Shaping a nanobody against a bacterial dehydratase

The target, a putative pterin-4-alpha-carbinolamine dehydratase: MKRLSERAFEKLNNASKALKNNEVLEYLHQLDNWIIAKEGETSQLHKSYKFKNFIEALEFTNRIGAIAEEYNHHPAILTEWGKVEVRWWTHSVGGLHLNDFIMAEKSDGLLR

The starting nanobody: EVQLVESGGGLVQAGGSLRLSCVASGINIFGDIAAWYRQPPGNERDWVATILGDDAAYADSVKGRFTVSRDNAKNTLYLQMNSLEPEDTATYYCWDNSREIWGQGTLVTVSS

The two are predicted to dock like this:
């Protein structure tokens, strides 16, 4: 199986489909401390990041926002004092797509 | 109160088989993502296998030799390890996606 670092962000079209469960499971373990969360029947990638205070959490939130705008693919973000929760999924497929895993990896890269 | 407990490790000769068990207490792993990882001596923890329902994924190094399964009635995750090689020597851990928890590990030693 190809590594996420070797994959490019894909443009979505009407033929795009959610990943199969086995693909989701294999990609999940290429990420650092991400989990699959459910909102109703929709699977989402989820990670909670810890920070020293609210200003650092807000700065990270804005950096996530910047990559979301760059790729025109947008997450849910919850920012609290000392914590940012990020969820990625693809609305048009009703679940997880390769792009969500790519964005999760890019999210972690913002801290390096 | 919420625990994962691995068992079934031990010393085995190359070519042999072992079955590991991970019993979950205080949580229901049915319908959730659960995984096996291993940490070889002096190395970082590596992913081995993951299961969700009837779907499973495996690291390339164990495909065809290892099988992950689950018994919902016993709330137990299994790893059947066949054709063991010395390189499979490691402490094996189970992991639960929803709670992001690990077991304490069970040592497998494969002698040449």
């Amino acid at each position: 199986m190809k590594r996420l670092s070797e994959r490019a962000f894909e443009k979505l079209n009407n033929a795009s489909k959610a990943l199969k469960n086995n693909e989701v499971l294999e990609y999940l373990h290429q990420l650092d401390n991400w989990i699959i969360a459910k909102e109703g029947e929709t699977s989402q990638l989820h990670k909670s990041y810890k920070f020293k205070n609210f200003i650092e959490a807000l700065e990270f939130t804005n950096r996530i926002g910047a990559i979301a705008e760059e790729y025109n693919h947008h997450p849910a973000i919850l920012t609290e004092w000392g914590k940012v929760e990020v969820r990625w999924w693809t609305h048009s497929v009703g679940g997880l797509h390769l792009n969500d895993f790519i964005m999760a990896e890019k999210s972690d890269g913002l801290l390096r | 109160e919420v625990q994962l407990v691995e068992s079934g490790g031990g010393l085995v000769q190359a070519g042999g088989s072992l079955r590991l068990s991970c019993v979950a207490s205080g949580i229901n792993i049915f319908g959730d993502i659960a995984a096996w990882y291993r940490q070889p001596p002096g190395n970082e923890r590596d992913w081995v296998a993951t299961i969700l329902g009837d779907d499973a994924a495996y690291a390339d190094s164990v495909k065809g030799r290892f099988t992950v399964s689950r018994d919902n009635a016993k709330n137990t995750l299994y790893l059947q390890m066949n054709s063991l090689e010395p390189e499979d020597t490691a402490t094996y851990y189970c992991w639960d996606n929803s709670r992001e928890i690990w077991g304490q590990g069970t040592l497998v030693t494969v002698s040449s």

The site on the target has a helical part, including Asn21, Asn22, Leu25, Glu26, Leu28 and His29, and a strand from Ile35 to Lys38, preceded by Trp34. The binder's CDR2 and nearby framework face the helical part, CDR3 meets the strand, and CDR1 reaches both. Numbering is sequential along each chain, with no antibody scheme.

All structures and outcomes here are computed, and none comes from a binding measurement. Each mutant is made from, and compared with, the best design so far, called the current lead.

What happens when the binder's asparagine 97, in CDR3, is changed to isoleucine?

Prediction: affinity decreases sharply. Asn97 lies against the target's Ile35 and hydrogen-bonds to the backbone of Ile36. The mutant has no reliable pose, but an isoleucine side chain cannot form that bond, which may explain the loss.

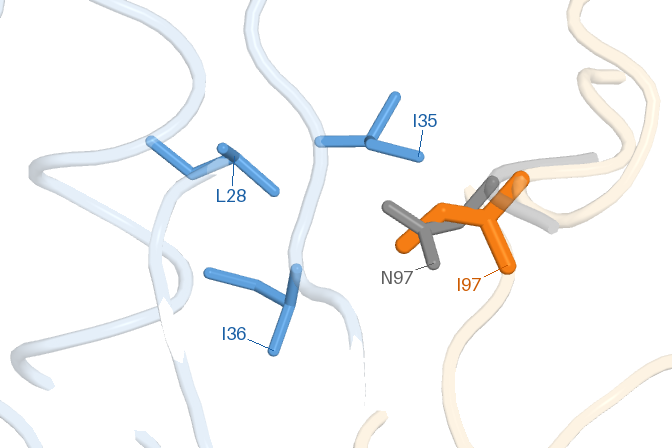
Asparagine 97 to isoleucine, overlaid on the earlier pose near Leu28, Ile35 and Ile36, with the old side chain gray, the new one orange and target residues blue. These views use one predicted model apiece and draw its polar contacts as dashes; the description keeps to bonds found in a majority of the models.

How does threonine 50 to lysine, in CDR2, fare?

Prediction: it binds far worse. Thr50 touches the target's Leu25 and His29 and hydrogen-bonds to the histidine. The mutant cannot be placed with confidence; a positive charge may be costly to bury beside leucine.

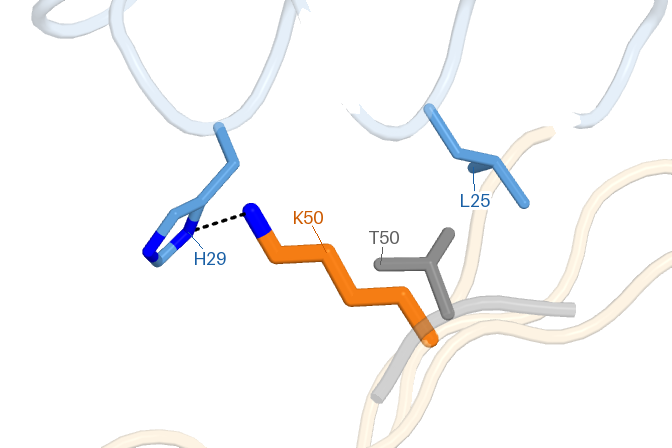
Threonine 50 to lysine, with the target's Leu25 and His29.

And asparagine 97 to phenylalanine?

Prediction: affinity decreases, and the pose is again uncertain. A ring could in principle cover the target's Ile35, but it has no polar group to replace the bond to Ile36.

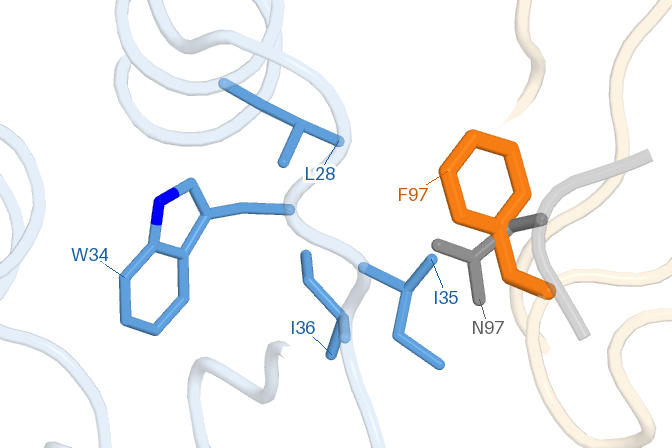
Asparagine 97 to phenylalanine, near the target's Leu28, Trp34, Ile35 and Ile36.

What follows from isoleucine 33 to valine in CDR1, with aspartate 55 to serine and alanine 57 to leucine in CDR2?

Prediction: affinity increases greatly, and this mutant becomes the current lead. The pose shifts. Val33 keeps the target's Ile36 and trades Leu25 for Leu28. Ser55 gives up the aspartate's hydrogen bond to Asn21 but touches both Asn21 and Asn22. Leu57 reaches Glu26 and His29, where alanine met Leu25 and Glu26.

Elsewhere, the binder's Asp32 forms a salt bridge with Lys38, Leu52 reaches Val24, and Asn97 adds a hydrogen bond to the backbone of Trp34. Tyr37 and Thr50 lose their bonds to the target's His29. The new seating as a whole may be what helps, and no single change can take the credit.

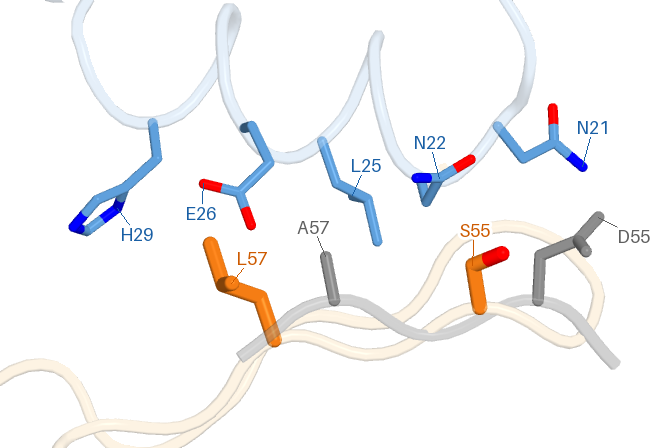
Alanine 57 to leucine and aspartate 55 to serine, with the target's Asn21, Asn22, Leu25, Glu26 and His29.

What does alanine 34 to leucine do, at the end of CDR1?

Prediction: the mutant binds better and takes over as the current lead. Neither side chain has a steady contact with the target. The binder's Ser98 gains a hydrogen bond to the backbone of Ile36, while Asp32 loses its salt bridge and Val33 leaves Leu28. The effect seems indirect, perhaps through packing within the nanobody.

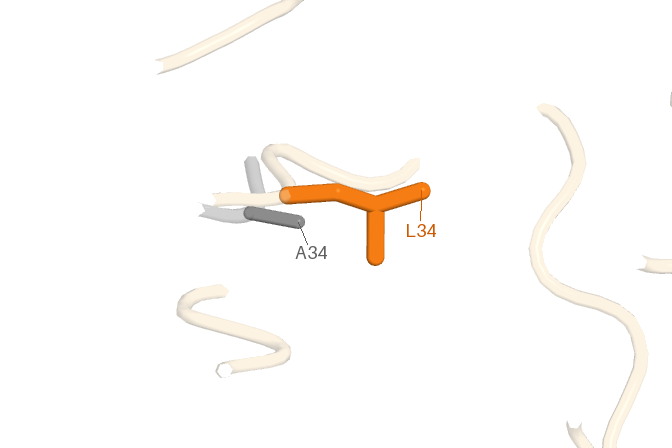
Alanine 34 to leucine, with no target residue close enough to draw.

Next, what of glycine 53 to glutamate, in CDR2?

Prediction: affinity is about the same, so the current lead stays. Glycine only grazes the target's Asn21, whereas glutamate hydrogen-bonds to it. Such a bond may merely replace one with water.

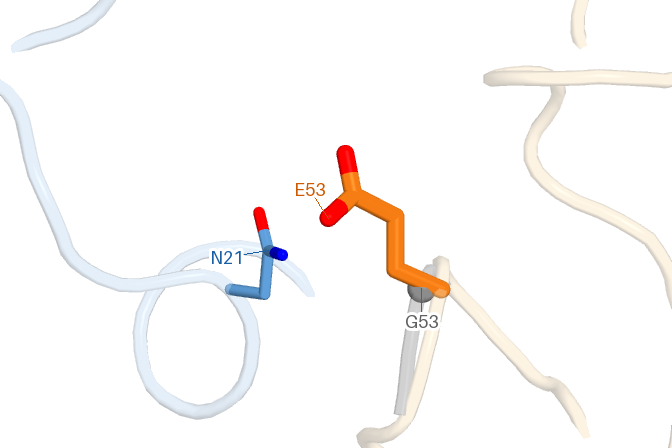
Glycine 53 to glutamate, beside the target's Asn21.

How does asparagine 97 to tyrosine compare?

Prediction: it binds much worse. Tyrosine touches the target's Leu28 and Ile35, and the binder's Thr50 regains its bond to His29, but the backbone bonds to Trp34 and Ile36 both vanish. A hydroxyl at the far end of a ring is probably misplaced to stand in for a short amide.

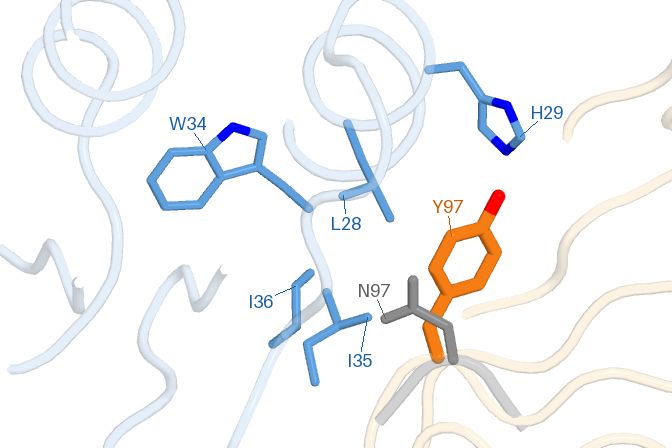
Asparagine 97 to tyrosine, among the target's Leu28, His29, Trp34, Ile35 and Ile36.

Suppose serine 55 goes to asparagine, with serine 98 to asparagine and glutamate 100 to threonine in CDR3. What then?

Prediction: affinity falls steeply. In the current lead, the two serines hydrogen-bond to the target's backbone at Asn22 and Ile36; the asparagines keep touching those residues but lose the bonds. Thr100 meets Ile35 as glutamate did, and the binder's Val33 moves from Ile36 to Leu28. The lost bonds are plausible causes, though neither is tested alone.

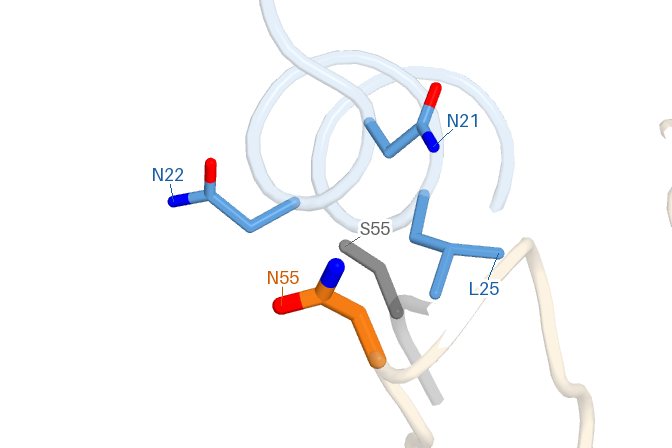
Serine 55 to asparagine, with the target's Asn21, Asn22 and Leu25.

What about isoleucine 51 to valine and leucine 57 to isoleucine in CDR2, plus asparagine 97 to serine?

Prediction: the mutant binds far worse. Position 51 stays marginal to the target's Leu25, and Ile57 keeps His29 while swapping Glu26 for Leu25. Ser97 only brushes the strand and makes neither backbone bond, which suggests that polarity without reach is insufficient.

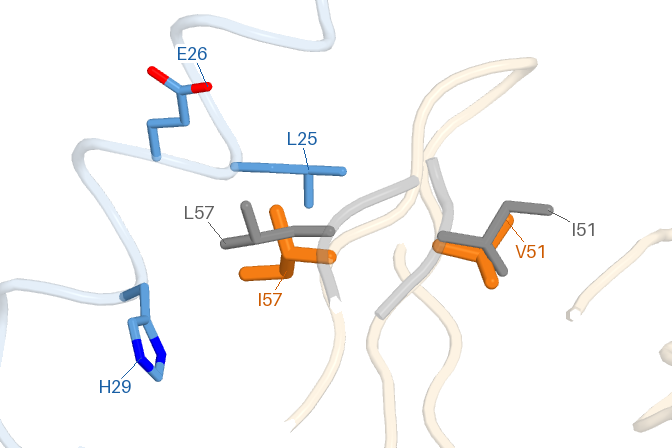
Leucine 57 to isoleucine and isoleucine 51 to valine, near the target's Leu25, Glu26 and His29.

Where do glycine 31 to arginine in CDR1, isoleucine 51 to asparagine and serine 55 to valine take us?

Prediction: to a large decrease in affinity. Arg31 gains a salt bridge with the target's Glu41 and bonds through its own backbone to Lys38. However, Val55 lacks the hydroxyl that bonded to Asn22. Asn51 still hardly meets the target, but a polar group here may unsettle the nanobody's core.

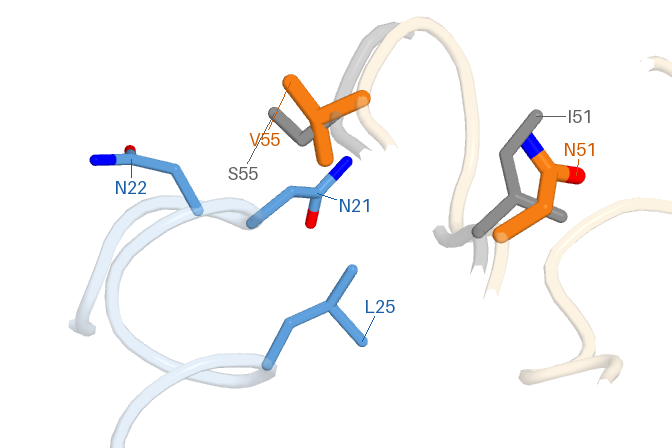
Serine 55 to valine and isoleucine 51 to asparagine, near the target's Asn21, Asn22 and Leu25.

Now take isoleucine 51 to valine, leucine 57 to phenylalanine and serine 98 to arginine. Better or worse?

Prediction: much worse binding. Val51 stays peripheral, Phe57 adds the target's Leu25 to its contacts, and the binder's Val33 picks up Leu25 and Leu28. Arg98 rests on Ala37 without serine's bond to Ile36. Wider hydrophobic contact does not ensure a gain, and the cause of the loss is unresolved.

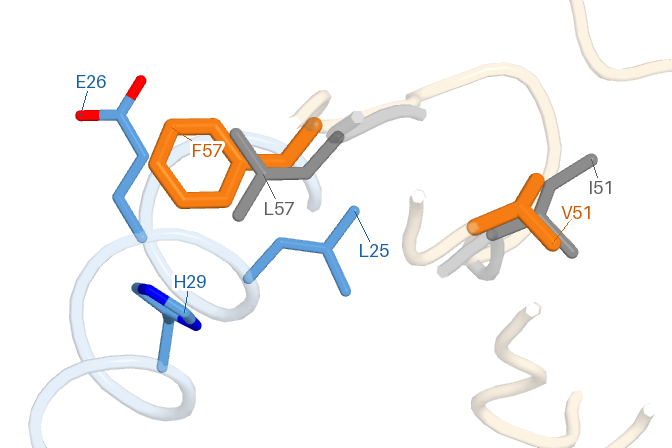
Leucine 57 to phenylalanine and isoleucine 51 to valine, with the target's Leu25, Glu26 and His29.

What is the effect of asparagine 28 to serine, in the binder's CDR1?

Prediction: affinity is essentially unchanged. Neither residue engages the target steadily, so there is little to gain or lose.

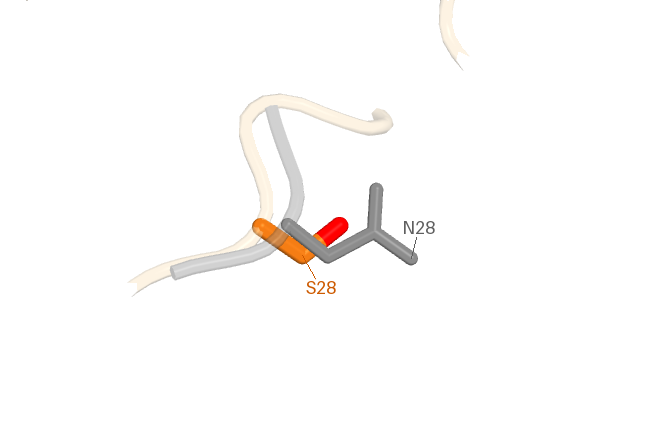
Asparagine 28 to serine, with no target residue near enough to show.

What if we change valine 33 to isoleucine, the starting residue?

Prediction: the mutant binds worse. Isoleucine keeps the target's Ile36 and adds Leu28, so lost contact is not the explanation. The extra carbon may crowd the interface in this pose.

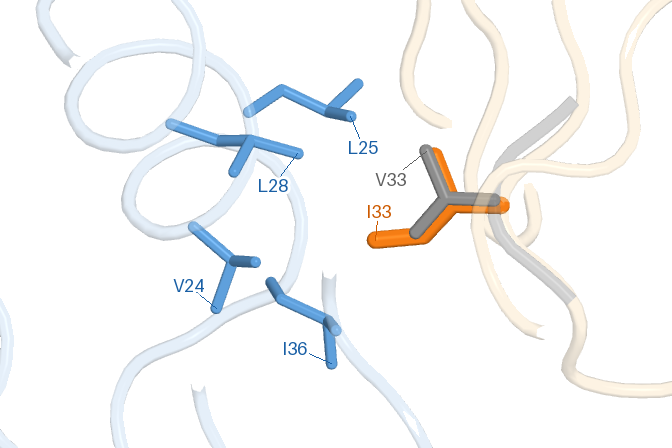
Valine 33 to isoleucine, among the target's Val24, Leu25, Leu28 and Ile36.

How do glycine 31 to glutamine, threonine 50 to tryptophan and asparagine 97 to isoleucine fare together?

Prediction: affinity drops sharply. Gln31 skims the target's Lys38 and Glu41, and Trp50 spreads from Leu25 to Leu28 and His29. Ile97 keeps Ile35 but loses both backbone bonds. Since that change is damaging alone in the starting design, it is the likeliest cause.

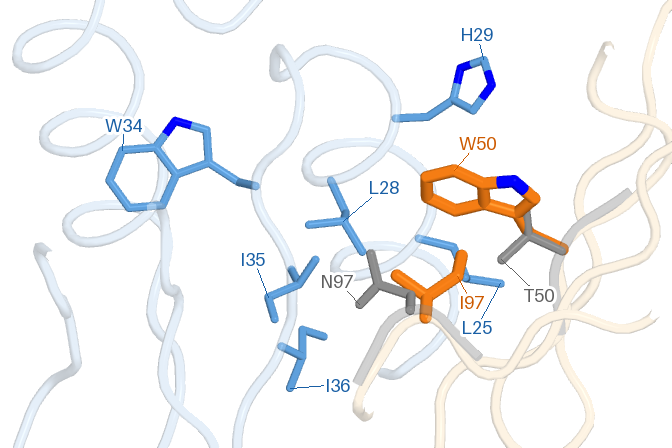
Asparagine 97 to isoleucine and threonine 50 to tryptophan, with the target's Leu25, Leu28, His29 and Trp34 to Ile36.

And asparagine 28 to threonine and phenylalanine 30 to isoleucine in CDR1, with glycine 53 to glutamate?

Prediction: binding is about level with the current lead. The binder's positions 28 and 30 remain off the interface, and Glu53 this time only brushes the target's Asn21, suggesting that its earlier bond is easily given up.

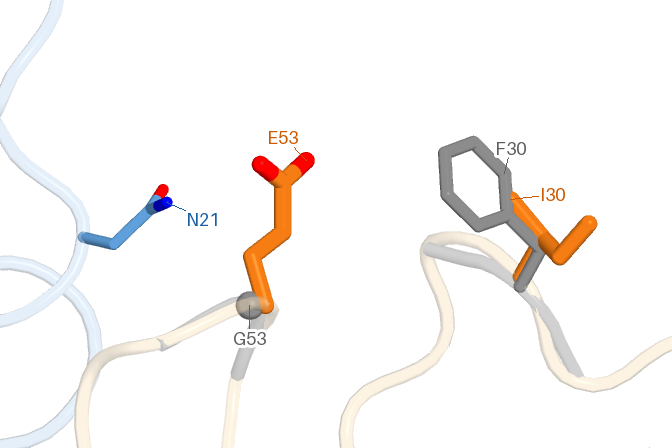
Glycine 53 to glutamate and phenylalanine 30 to isoleucine, with the target's Asn21.

What comes of leucine 52 to tryptophan and leucine 57 to glycine in CDR2, with asparagine 97 to aspartate?

Prediction: far worse binding, with no dependable pose. In the current lead, Leu52 covers the target's Asn21, Val24 and Leu25, and Leu57 covers Glu26 and His29. Tryptophan may be too bulky, glycine removes a side chain, and aspartate lacks the amide's hydrogen-bond donor. Any of these could contribute.

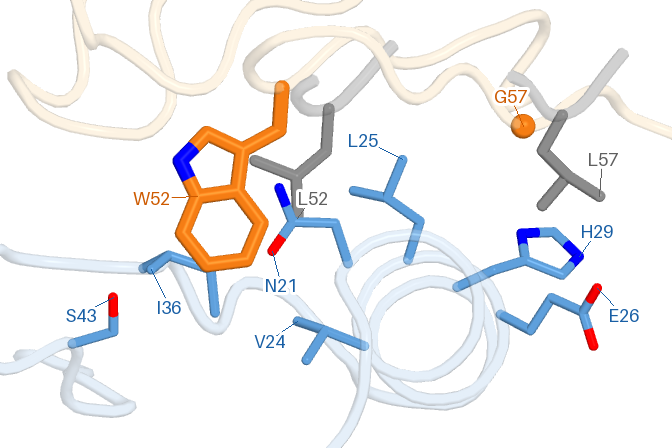
Leucine 52 to tryptophan and leucine 57 to glycine, near the target's Asn21, Val24, Leu25, Glu26 and His29.

What about threonine 50 to methionine, serine 98 to tyrosine and glutamate 100 to valine?

Prediction: affinity holds roughly steady, and the current lead stays. Tyr98 trades the bond to the target's Ile36 for contact with Ala37, and Val100 scarcely reaches Ile35. Meanwhile Met50 adds His29, and the binder's Val33 and Leu57 both gain Leu25. Added packing may offset the losses, so the bond from position 98 appears dispensable in some settings.

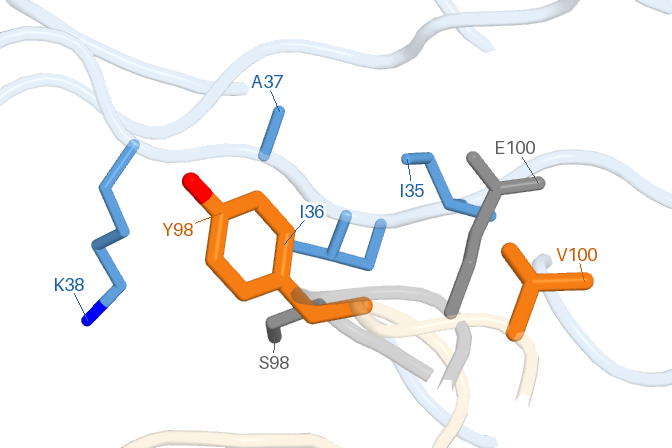
Serine 98 to tyrosine and glutamate 100 to valine, along the target's Ile35 to Lys38.

How does the binder respond to phenylalanine 30 to glutamate, with serine 98 to threonine and arginine 99 to lysine in CDR3?

Prediction: affinity increases, making this mutant the current lead. Thr98 keeps the hydrogen bond to the target's Ile36 backbone and adds packing against Ile36 and Ala37, as its extra methyl group would allow. Positions 30 and 99 have no steady target contact before or after. Threonine is the most visible explanation, but it is not tested alone.

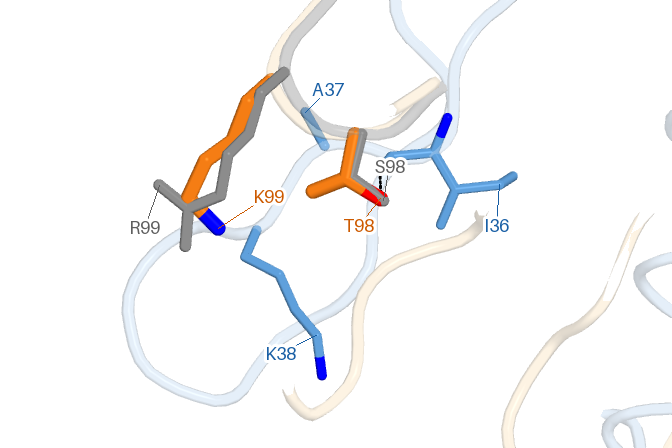
Serine 98 to threonine and arginine 99 to lysine, beside the target's Ile36, Ala37 and Lys38.

What happens with leucine 57 to methionine, asparagine 97 to aspartate and threonine 98 to asparagine?

Prediction: affinity decreases greatly. Met57 adds the target's Leu25, but Asp97 keeps only the Ile36 bond and loses Trp34, as expected if that bond needs a donor. Asn98 loses its bond and barely meets the strand. The binder's Thr50 also leaves Leu25 and Ser55 loses its bond to Asn22, so both parts of the site appear to suffer.

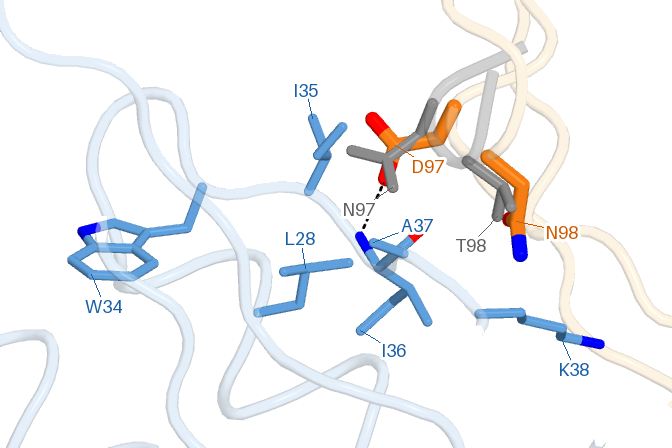
Asparagine 97 to aspartate and threonine 98 to asparagine, with the target's Leu28 and Trp34 to Lys38.

The best design overall carries Glu30, Val33, Leu34, Ser55, Leu57, Thr98 and Lys99. It is predicted to bind far better than the start, with a confidently modelled interface.

Its sequence: EVQLVESGGGLVQAGGSLRLSCVASGINIEGDVLAWYRQPPGNERDWVATILGDSALYADSVKGRFTVSRDNAKNTLYLQMNSLEPEDTATYYCWDNTKEIWGQGTLVTVSS

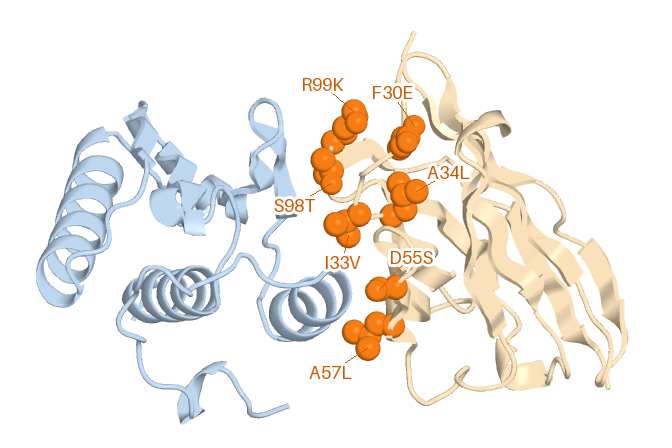
The final complex, with the target pale blue, the binder pale orange and the side chains that differ from the start as orange spheres.

So what does this target want? Along its strand, the predictions favor short polar side chains that bond to the backbone. The clearest is the binder's Asn97, whose amide can both donate and accept hydrogen bonds and engages Trp34 and Ile36; every mutant replacing it is predicted to bind worse. Beside it, Thr98 combines a hydroxyl with packing, and Glu100 rests against the target's Ile35. Valine is preferred to isoleucine at binder position 33, and Leu34 seems to help indirectly.

On the helical part, the favored design places Thr50, Leu52 and Leu57 over the target's Val24 to His29, with the framework's Trp47 against His29 and a small hydroxyl, Ser55, bonded to the Asn22 backbone. Support for these positions comes mostly from combined changes. The predictions argue against lysine at 50, against hydrophobic or aromatic side chains at 97, and against giving up backbone hydrogen bonds on the assumption that more contact will repay them.